# An antibody interface on the Cohnella protease Prp

The target, ribosomal processing cysteine protease Prp from Cohnella: MVTITIYRGRDDRIKRFSVTGHAMYDDPGKDIVCAGVSAITVGAVNAIEKLTGLVPEADMKSGWLSATAPQSEEAYRNDQVQLLLEGMIVGLESIVEQYRKHVKIKHALAKEGG

The starting antibody Fv, numbered sequentially along each chain: VH: QVQLQQSGADLVRPGASVKLSCTASGFDIFYSYIHWVKQRPEQGLEWIGRINSFLGNIKYAPKFQDKATLTADTSSNTAYLQLSSLTSEDTAVYYCGRINKDDSWGQGTTLTVSS VL: DIVMTQSQKLMSTSVGDRVSITCKASQIIVKNLAWYQQKPGQSPKPLIYLASTRHTGVPDRFTGSGSGTDFTLTINNVQSDDLADYFCLQYNTLPFTFGAGTKLELK

Folding the sequences together gives this model.
Amino acid sequence: MVTITIYRGRDDRIKRFSVTGHAMYDDPGKDIVCAGVSAITVGAVNAIEKLTGLVPEADMKSGWLSATAPQSEEAYRNDQVQLLLEGMIVGLESIVEQYRKHVKIKHALAKEGG
Amino acid sequence: QVQLQQSGADLVRPGASVKLSCTASGFDIFYSYIHWVKQRPEQGLEWIGRINSFLGNIKYAPKFQDKATLTADTSSNTAYLQLSSLTSEDTAVYYCGRINKDDSWGQGTTLTVSS
Amino acid sequence: DIVMTQSQKLMSTSVGDRVSITCKASQIIVKNLAWYQQKPGQSPKPLIYLASTRHTGVPDRFTGSGSGTDFTLTINNVQSDDLADYFCLQYNTLPFTFGAGTKLELK
Repeated sequence: MVTITIYRGRDDRIKRFSVTGHAMYDDPGKDIVCAGVSAITVGAVNAIEKLTGLVPEADMKSGWLSATAPQSEEAYRNDQVQLLLEGMIVGLESIVEQYRKHVKIKHALAKEGG
Repeated sequence: QVQLQQSGADLVRPGASVKLSCTASGFDIFYSYIHWVKQRPEQGLEWIGRINSFLGNIKYAPKFQDKATLTADTSSNTAYLQLSSLTSEDTAVYYCGRINKDDSWGQGTTLTVSS
Repeated sequence: DIVMTQSQKLMSTSVGDRVSITCKASQIIVKNLAWYQQKPGQSPKPLIYLASTRHTGVPDRFTGSGSGTDFTLTINNVQSDDLADYFCLQYNTLPFTFGAGTKLELK
């Protein structure tokens, strides 16, 4: 079971996402899910950096990825980050529609403070 | 437990190329950003670039775009910095490392470019 | 490129003093700011990340503060082992950029 968790603030903006559980089984349907989820989430991290110049804080290891949306003084850059992350979610939803037994998307409130 | 072991000091001639190595132990470079930094005594620290093999992400500071090439060999857990068309301006100590919460640095490699 | 300015190039201090080293960013970088200590012949030693979080093993007399553009590394009760160069690094926006450094020495 691959789980994508989207963390939003009270303003409904995406603050962080995580991907867990994608390296566990030899199911052919799971292999397609793991490849698709990785391509979309890794693609989003790379797109944010390349298209906005802002560096997401990303942590990764086998079977796990976490990325934090970067921030800028320029509001339009922050809006670009949000659009790219919302696009990532739309792509992931397409996978969930076809592979519900292997992947789910969760939504959570982002932890404040720090 | 975490270590970044860099290749030894090198003396090279202008116009040549050199490939500096950085071997990690205690973590897997495949999932890590490995950064490279140049230090000259009077010019301070300059960020060259970084590589992350899992993301397929290689970035260079604009100053080093045509000078440096970053590669990694995940089977040997080793990152490489190749410097081309060497000049006296490339004489420096070069560090590899990780930044942020997992911050760790190699011991540095002294490169001397001399005729 | 974001310019990181450490306006104090050299600071003289005495053992037991409190010293504040400043770093100013040319643009807002929120909290993606690190501090390093470097002694002659050694690689940089990480002190602080995320502006205020101490790395493991760093004495609590080292304190990082600030956000946005104005950042400070404070050393309370300076000891002779603290005599070194101190650099800030912003890692918010590519390319990453260092301050020019502040050398701390004894009076």

The heavy chain covers a hydrophobic patch at target Val42 and Met60, with polar contacts to Asn46, Glu49, Glu57 and Asp59. The light chain follows the target's Gly53–Val55 loop and reaches Glu73. Every structure and outcome here comes from computation, not measurement. Each design is compared with the baseline, the best design up to that point.

## The light chain and the Leu54 loop

Heavy-chain Asn100Gly with light-chain Asn92Ser and Leu94Thr is predicted to be strongly unfavorable. No reliable complex emerges, leaving only the old contacts to reason from. Glycine cannot supply Asn100's side-chain hydrogen bond to target Glu57, and threonine offers less nonpolar surface than Leu94 lays against target Glu49 and Val55. Either loss could matter.

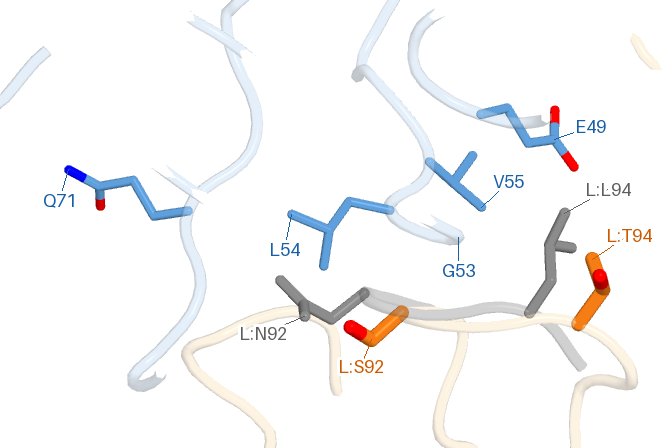
Light-chain Asn92Ser and Leu94Thr near target Glu49, Leu54 and Val55, with old side chains in gray, new ones in orange and target residues in blue. Dashes in these pictures mark polar contacts in a single prediction; the text goes by what most predictions agree on, which may be fewer bonds.

Light-chain Asn92Leu, on its own, stabilizes the predicted complex. The position keeps its backbone hydrogen bond to target Val55, and the leucine now rests against target Leu54. That hydrophobic pairing probably explains the gain, which comes even though heavy-chain Lys59 slips away from target Glu49. This becomes the baseline.

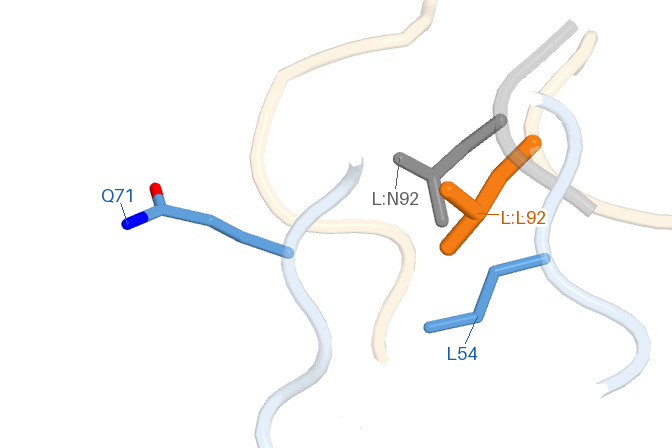
Light-chain Asn92Leu beside target Leu54 and Gln71.

Swap in light-chain Thr93Ile and the antibody is expected to bind much like the baseline. Threonine only grazes target Gly53, Leu54 and Val55, while isoleucine settles against Leu54. An extra contact need not be an improvement, and Thr93 stays.

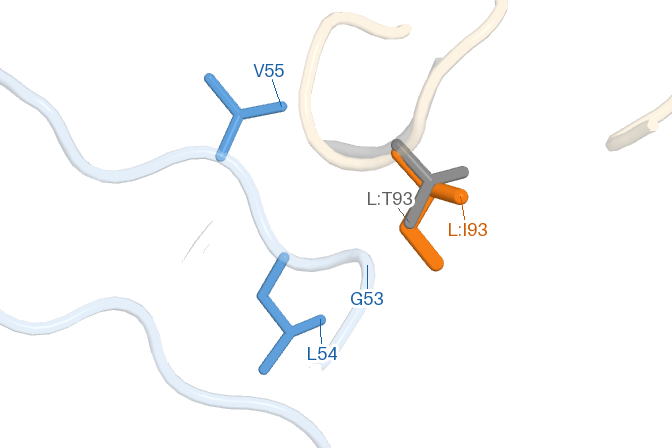
Light-chain Thr93Ile beside target Gly53, Leu54 and Val55.

## CDR-H2 and the surrounding loops

With heavy-chain Phe54Tyr and light-chain Val30Thr, the modelled interaction is strengthened. Tyr54 keeps the ring against target Val42 and Met60 and adds a hydrogen bond to target His22. Thr30 still touches target Ser72, as valine does, and hydrogen-bonds to the backbone of Gln71. Each adds a hydroxyl while largely preserving shape, so either could be responsible. Both enter the baseline.

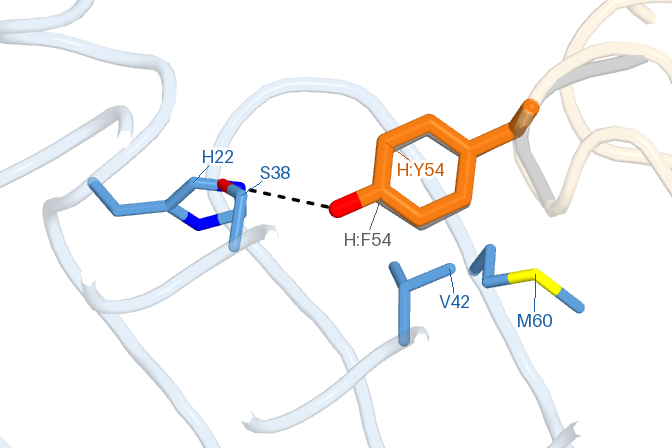
Heavy-chain Phe54Tyr among target His22, Ser38, Val42 and Met60.

The predicted affinity of heavy-chain Asn52Ser with light-chain Phe96Tyr comes out behind the baseline. Heavy-chain position 52 only skims target Met60 with either residue. Light-chain Phe96 sits against target Val55, but tyrosine hardly reaches it. The hydroxyl may fit poorly there, though the serine could also be responsible.

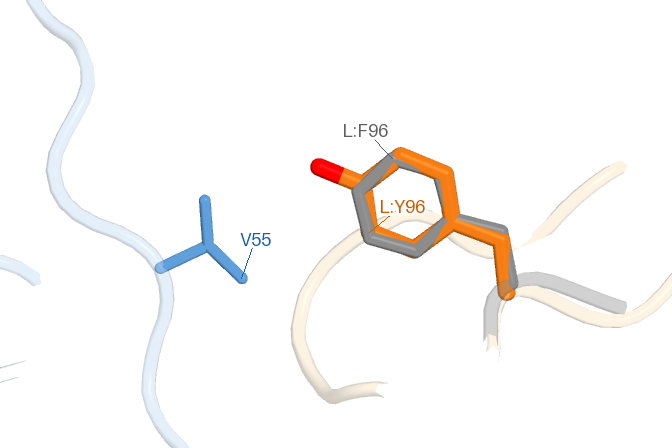
Light-chain Phe96Tyr beside target Val55.

Combining heavy-chain Leu55Trp and Asn57Tyr with light-chain Phe96Leu is computed to be highly unfavorable. The antibody finds no dependable placement. In the baseline, heavy-chain Leu55 fits against target Val42, Val45 and Met60, with its backbone bonded to Asn46, while heavy-chain Asn57 hydrogen-bonds to target Asn46 and Glu49. Bulky rings may crowd this helix face, and the smaller Leu96 may add to the cost.

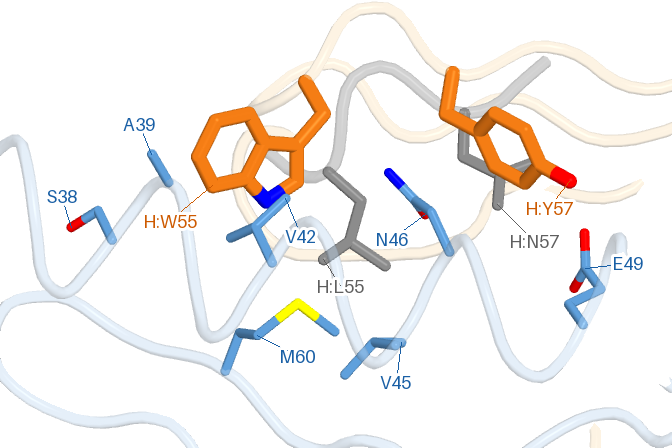
Heavy-chain Leu55Trp and Asn57Tyr, laid onto the earlier design's pose, near target Val42, Val45, Asn46, Glu49 and Met60.

## The Glu57–Ser62 stretch and the Glu73 loop

Heavy-chain Tyr31Leu and Asn100Lys with light-chain Thr93Tyr destabilize the modelled complex. Lys100 makes a salt bridge with target Glu57, which asparagine only brushes in this baseline, and Tyr93 gains contact with target Leu54. However, Tyr31 spans target Met60, Lys61 and Ser62, whereas leucine reaches only Lys61. Heavy-chain Leu55 also loses target Val45. The lost packing plausibly outweighs the additions.

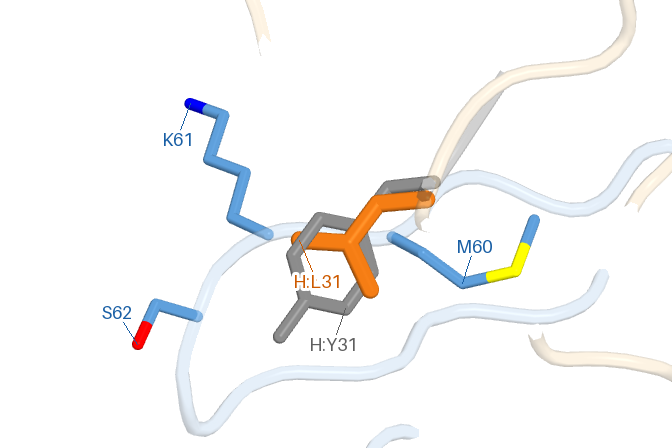
Heavy-chain Tyr31Leu beside target Met60, Lys61 and Ser62.

Introduce heavy-chain Tyr31Asp and light-chain Ile28Met, and the result is a much weaker predicted binder. Its position on the target is uncertain. Aspartate removes the broad ring covering target Met60 through Ser62, and flexible methionine replaces the isoleucine against target Glu73. This design cannot separate their effects.

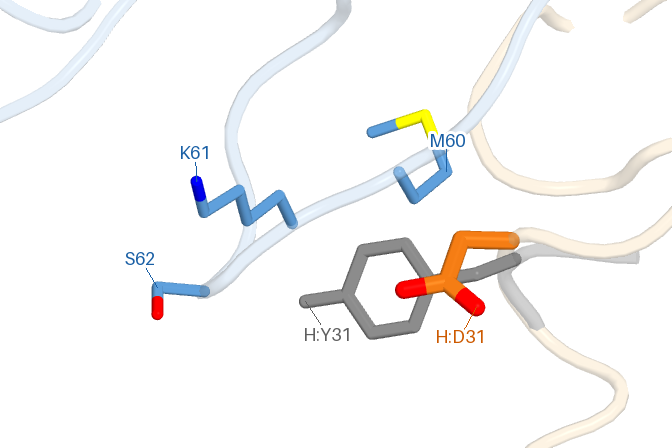
Heavy-chain Tyr31Asp near target Met60, Lys61 and Ser62.

With heavy-chain Asp102Asn and light-chain Ile28Tyr and Phe96Ile, the computed interaction grows stronger. Asp102 sits close to target Asp59, like charge against like, and neutral asparagine replaces that pairing with a hydrogen bond. Tyr28 covers target Ser72 as well as Glu73. These gains seem to outweigh several losses: Ile96 leaves target Val55, heavy-chain Lys101 loses its salt bridge to target Asp59, and light-chain Leu94 loses target Glu49. All three substitutions carry forward.

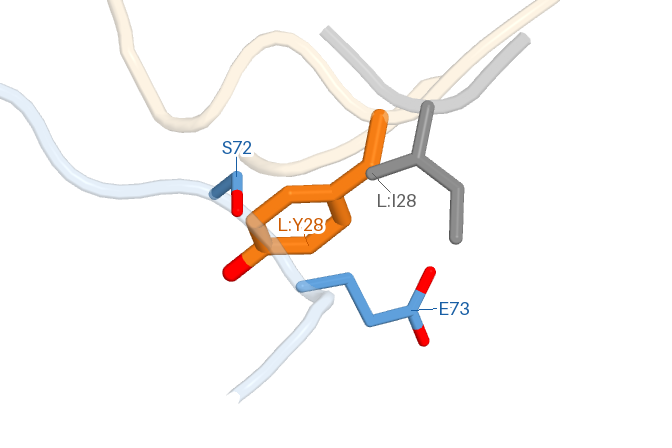
Light-chain Ile28Tyr beside target Ser72 and Glu73.

Heavy-chain Phe30Tyr and Asn100Gly with light-chain Tyr28Ile and Leu92Phe fall far behind in predicted affinity. Phe92 still meets target Leu54 but loses the backbone bond to Val55, and Ile28 gives up target Ser72. Gly100 loses a slight touch on target Glu57, while heavy-chain position 30 remains without steady contact. Hydrogen bonds from heavy-chain Asn57 to target Glu49 and from heavy-chain Asn102 to target Asp59 also disappear, suggesting a widespread disturbance.

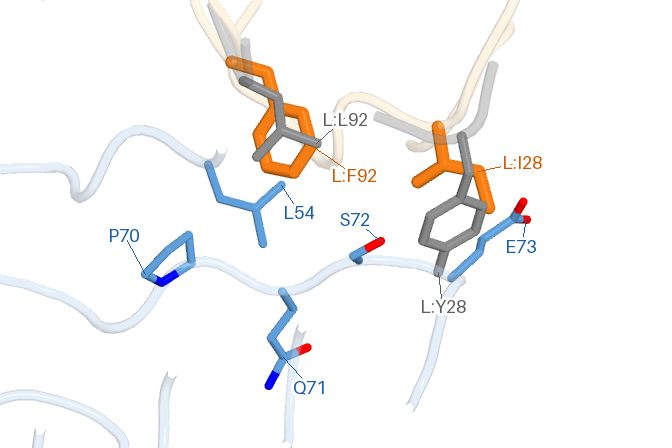
Light-chain Leu92Phe and Tyr28Ile near target Leu54, Gln71, Ser72 and Glu73.

## CDR-L3 and the Val42–Met60 patch

Heavy-chain Tyr54Phe with light-chain Leu92Trp is strongly unfavorable in the prediction. No trustworthy arrangement is found. Phenylalanine sits well enough against target Val42 and Met60 in earlier baselines, so suspicion falls on tryptophan, which may be too large for the space by target Leu54. The missing tyrosine hydroxyl could still contribute.

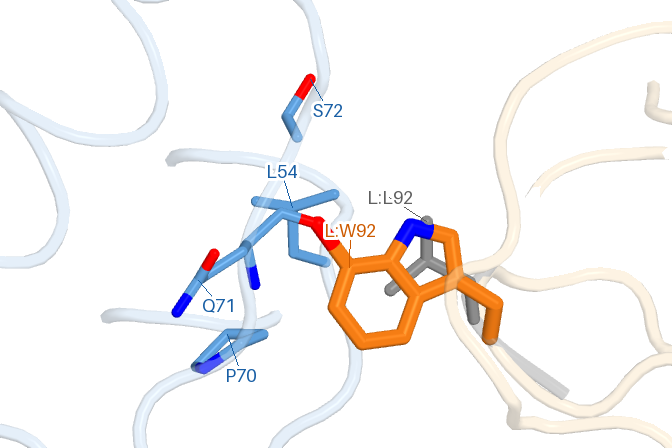
Light-chain Leu92Trp near target Leu54, Pro70, Gln71 and Ser72.

Heavy-chain Asp28Glu and Ile29Val with light-chain Tyr91Ser and Thr93Ile are predicted to stabilize the complex. Neither heavy-chain position contacts the target steadily, before or after. Ser91 still grazes target Val55 but no longer Glu57, and Ile93 leans on target Leu54, while heavy-chain Asn57 loses its bond to target Glu49. Since Thr93Ile alone made no clear difference earlier, the contacts leave this gain unexplained. All four join the baseline.

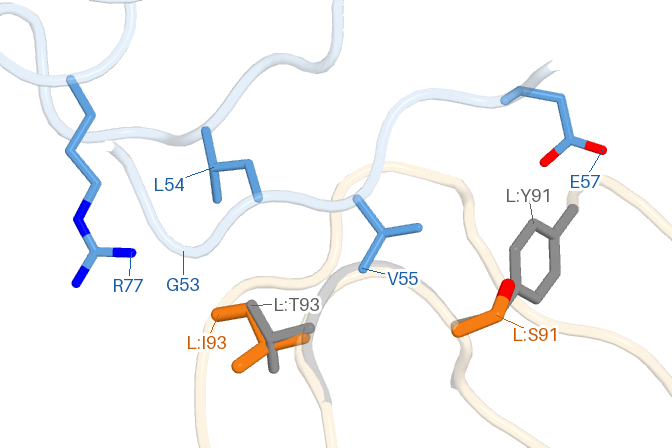
Light-chain Thr93Ile and Tyr91Ser near target Leu54, Val55, Glu57 and Arg77.

Put in heavy-chain Tyr54Leu alone and the antibody becomes a far weaker binder in the model. Leucine still touches target Val42 and Met60, and heavy-chain Tyr33 gains contact with Met60, but heavy-chain Asn57 loses its hydrogen bond to target Asn46. Hydrophobicity alone is evidently insufficient. A flat ring may fill the patch better and hold the neighboring loop in place.

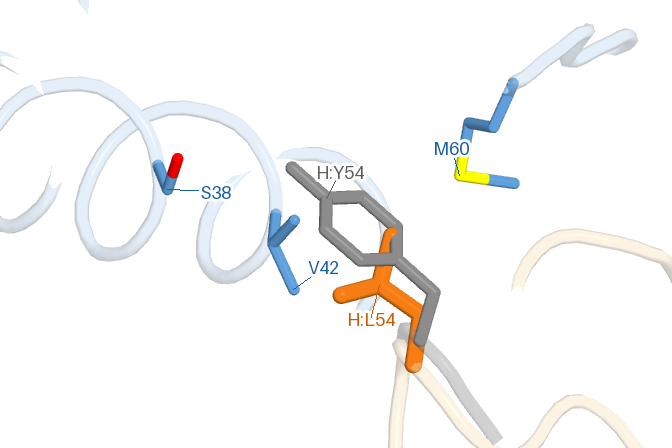
Heavy-chain Tyr54Leu beside target Ser38, Val42 and Met60.

With light-chain Tyr28Ile, Ser91Tyr, Leu92Gly and Leu94Arg, the predicted interaction is greatly weakened. Arg94 hydrogen-bonds to the backbone of target Glu49, heavy-chain Asn57 regains that glutamate, and Tyr91 brushes target Glu57. Yet Arg94 abandons target Val55, and Gly92 keeps its backbone bond but loses target Leu54. Ile28 and Thr30 also lose target Ser72 and Gln71, respectively. The new polar contacts apparently cannot repay so much light-chain packing.

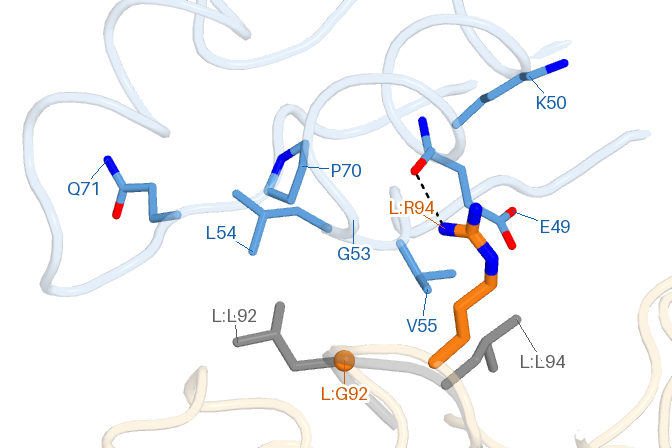
Light-chain Leu92Gly and Leu94Arg near target Glu49, Gly53, Leu54 and Val55.

## Around target Glu49, Met60 and Gln71

The computed affinity of heavy-chain Lys59Asp with light-chain Tyr28Gln and Ser91Lys lands far below the baseline. Lys91 gains a salt bridge to target Glu57, but the new heavy-chain aspartate puts negative charge beside target Glu49, and Gln28 keeps target Glu73 while losing Ser72. The antibody also loses its packing on target Val45 and Gln71 and its hydrogen bond to target Asp59. Repulsion and reduced coverage are both plausible causes.

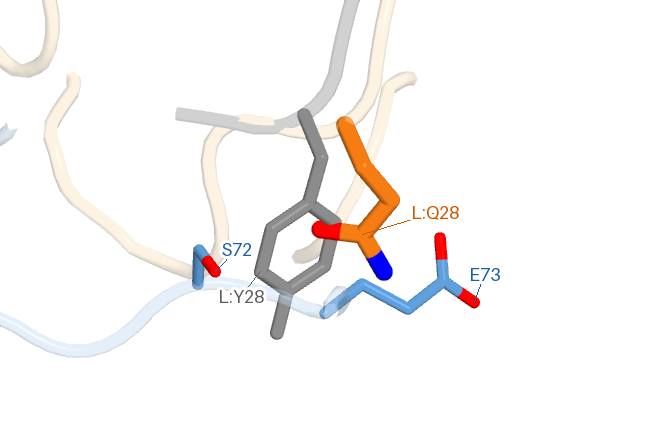
Light-chain Tyr28Gln beside target Ser72 and Glu73.

Heavy-chain Tyr31Asp by itself is predicted to be very unfavorable. Aspartate keeps contact with target Met60 but loses Lys61 and Ser62, and heavy-chain Leu55 loses target Val45. No salt bridge forms with the nearby target lysine. As with leucine earlier, a smaller side chain seems unable to replace the ring's reach.

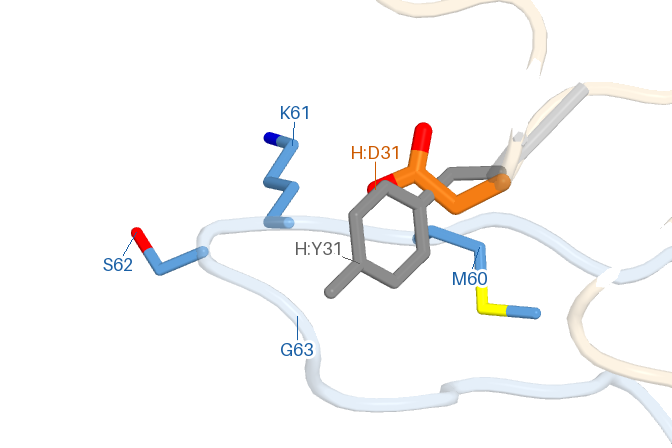
Heavy-chain Tyr31Asp beside target Met60, Lys61 and Ser62.

Heavy-chain Leu55Arg and Lys59Met with light-chain Thr30Glu and Leu92Met severely destabilize the predicted complex. The new contacts cannot be read reliably. Arginine brings charge to the position facing target Val42, Val45 and Met60, a likely mismatch. The design also replaces the light-chain residues resting on target Gln71 and Leu54 and the lysine skimming target Glu49, so the cause remains open.

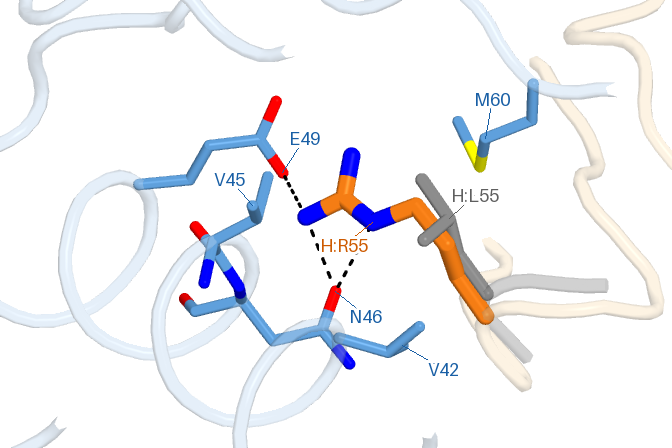
Heavy-chain Leu55Arg near target Val42, Val45, Asn46, Glu49 and Met60.

Swap in heavy-chain Tyr54Ser and light-chain Leu92Asp, and the expected binding is far weaker. No convincing complex results. Serine removes the ring from target Val42 and Met60, while aspartate would set a charge against target Leu54. Each half of the interface probably loses a hydrophobic support.

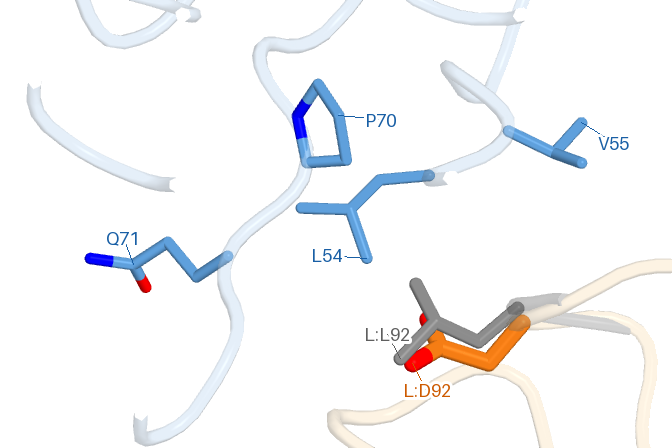
Light-chain Leu92Asp, laid onto the earlier design's pose, near target Leu54, Val55, Pro70 and Gln71.

## The whole interface

The best design overall: VH: QVQLQQSGADLVRPGASVKLSCTASGFEVFYSYIHWVKQRPEQGLEWIGRINSYLGNIKYAPKFQDKATLTADTSSNTAYLQLSSLTSEDTAVYYCGRINKNDSWGQGTTLTVSS VL: DIVMTQSQKLMSTSVGDRVSITCKASQYITKNLAWYQQKPGQSPKPLIYLASTRHTGVPDRFTGSGSGTDFTLTINNVQSDDLADYFCLQSLILPITFGAGTKLELK

It carries heavy-chain Asp28Glu, Ile29Val, Phe54Tyr and Asp102Asn, and light-chain Ile28Tyr, Val30Thr, Tyr91Ser, Asn92Leu, Thr93Ile and Phe96Ile. It is predicted to bind far better than the start, with a confidently modelled interface. Tyr54 and Thr30 now contribute packing, without the hydrogen bonds seen when they first appear.

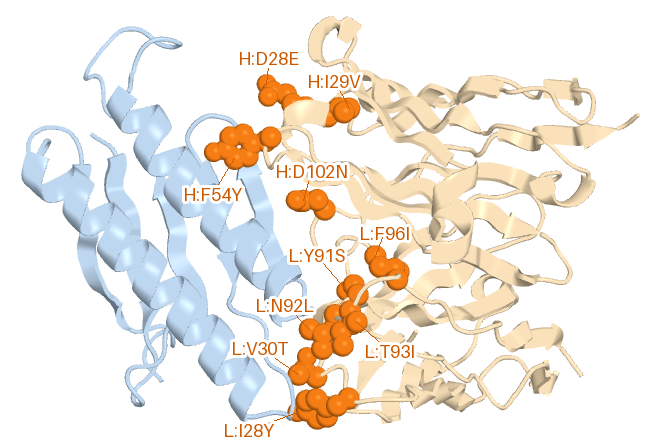
The final complex, with the target in pale blue, the antibody in pale orange and side chains that differ from the start as orange spheres.

On the heavy chain, the predictions favor aromatic rings at positions 31 and 54: tyrosine across target Met60 through Ser62, and tyrosine against Val42 and Met60. Single substitutions support both. Leu55 completes the hydrophobic patch. Around it, Arg50 pairs with target Glu49, and Asn57, Asn100 and Asn102 hydrogen-bond to target Asn46, Glu57 and Asp59, respectively.

On the light chain, they favor leucine at 92, with its side chain on target Leu54 and its backbone bonded to Val55. This is the only gain traced to a single substitution. Leu94 covers target Val55, Ile93 adds contact with Leu54, and Tyr28 and Thr30 meet the target's Gln71–Glu73 loop, though their individual value is less certain.

The predictions argue against shrinking either heavy-chain ring. With less certainty, because the substitutions come in groups, they also disfavor bulky or charged replacements for heavy-chain Leu55 and light-chain Leu92, acidic residues beside target Glu49 or Asp59, and giving up close packing in exchange for a new salt bridge.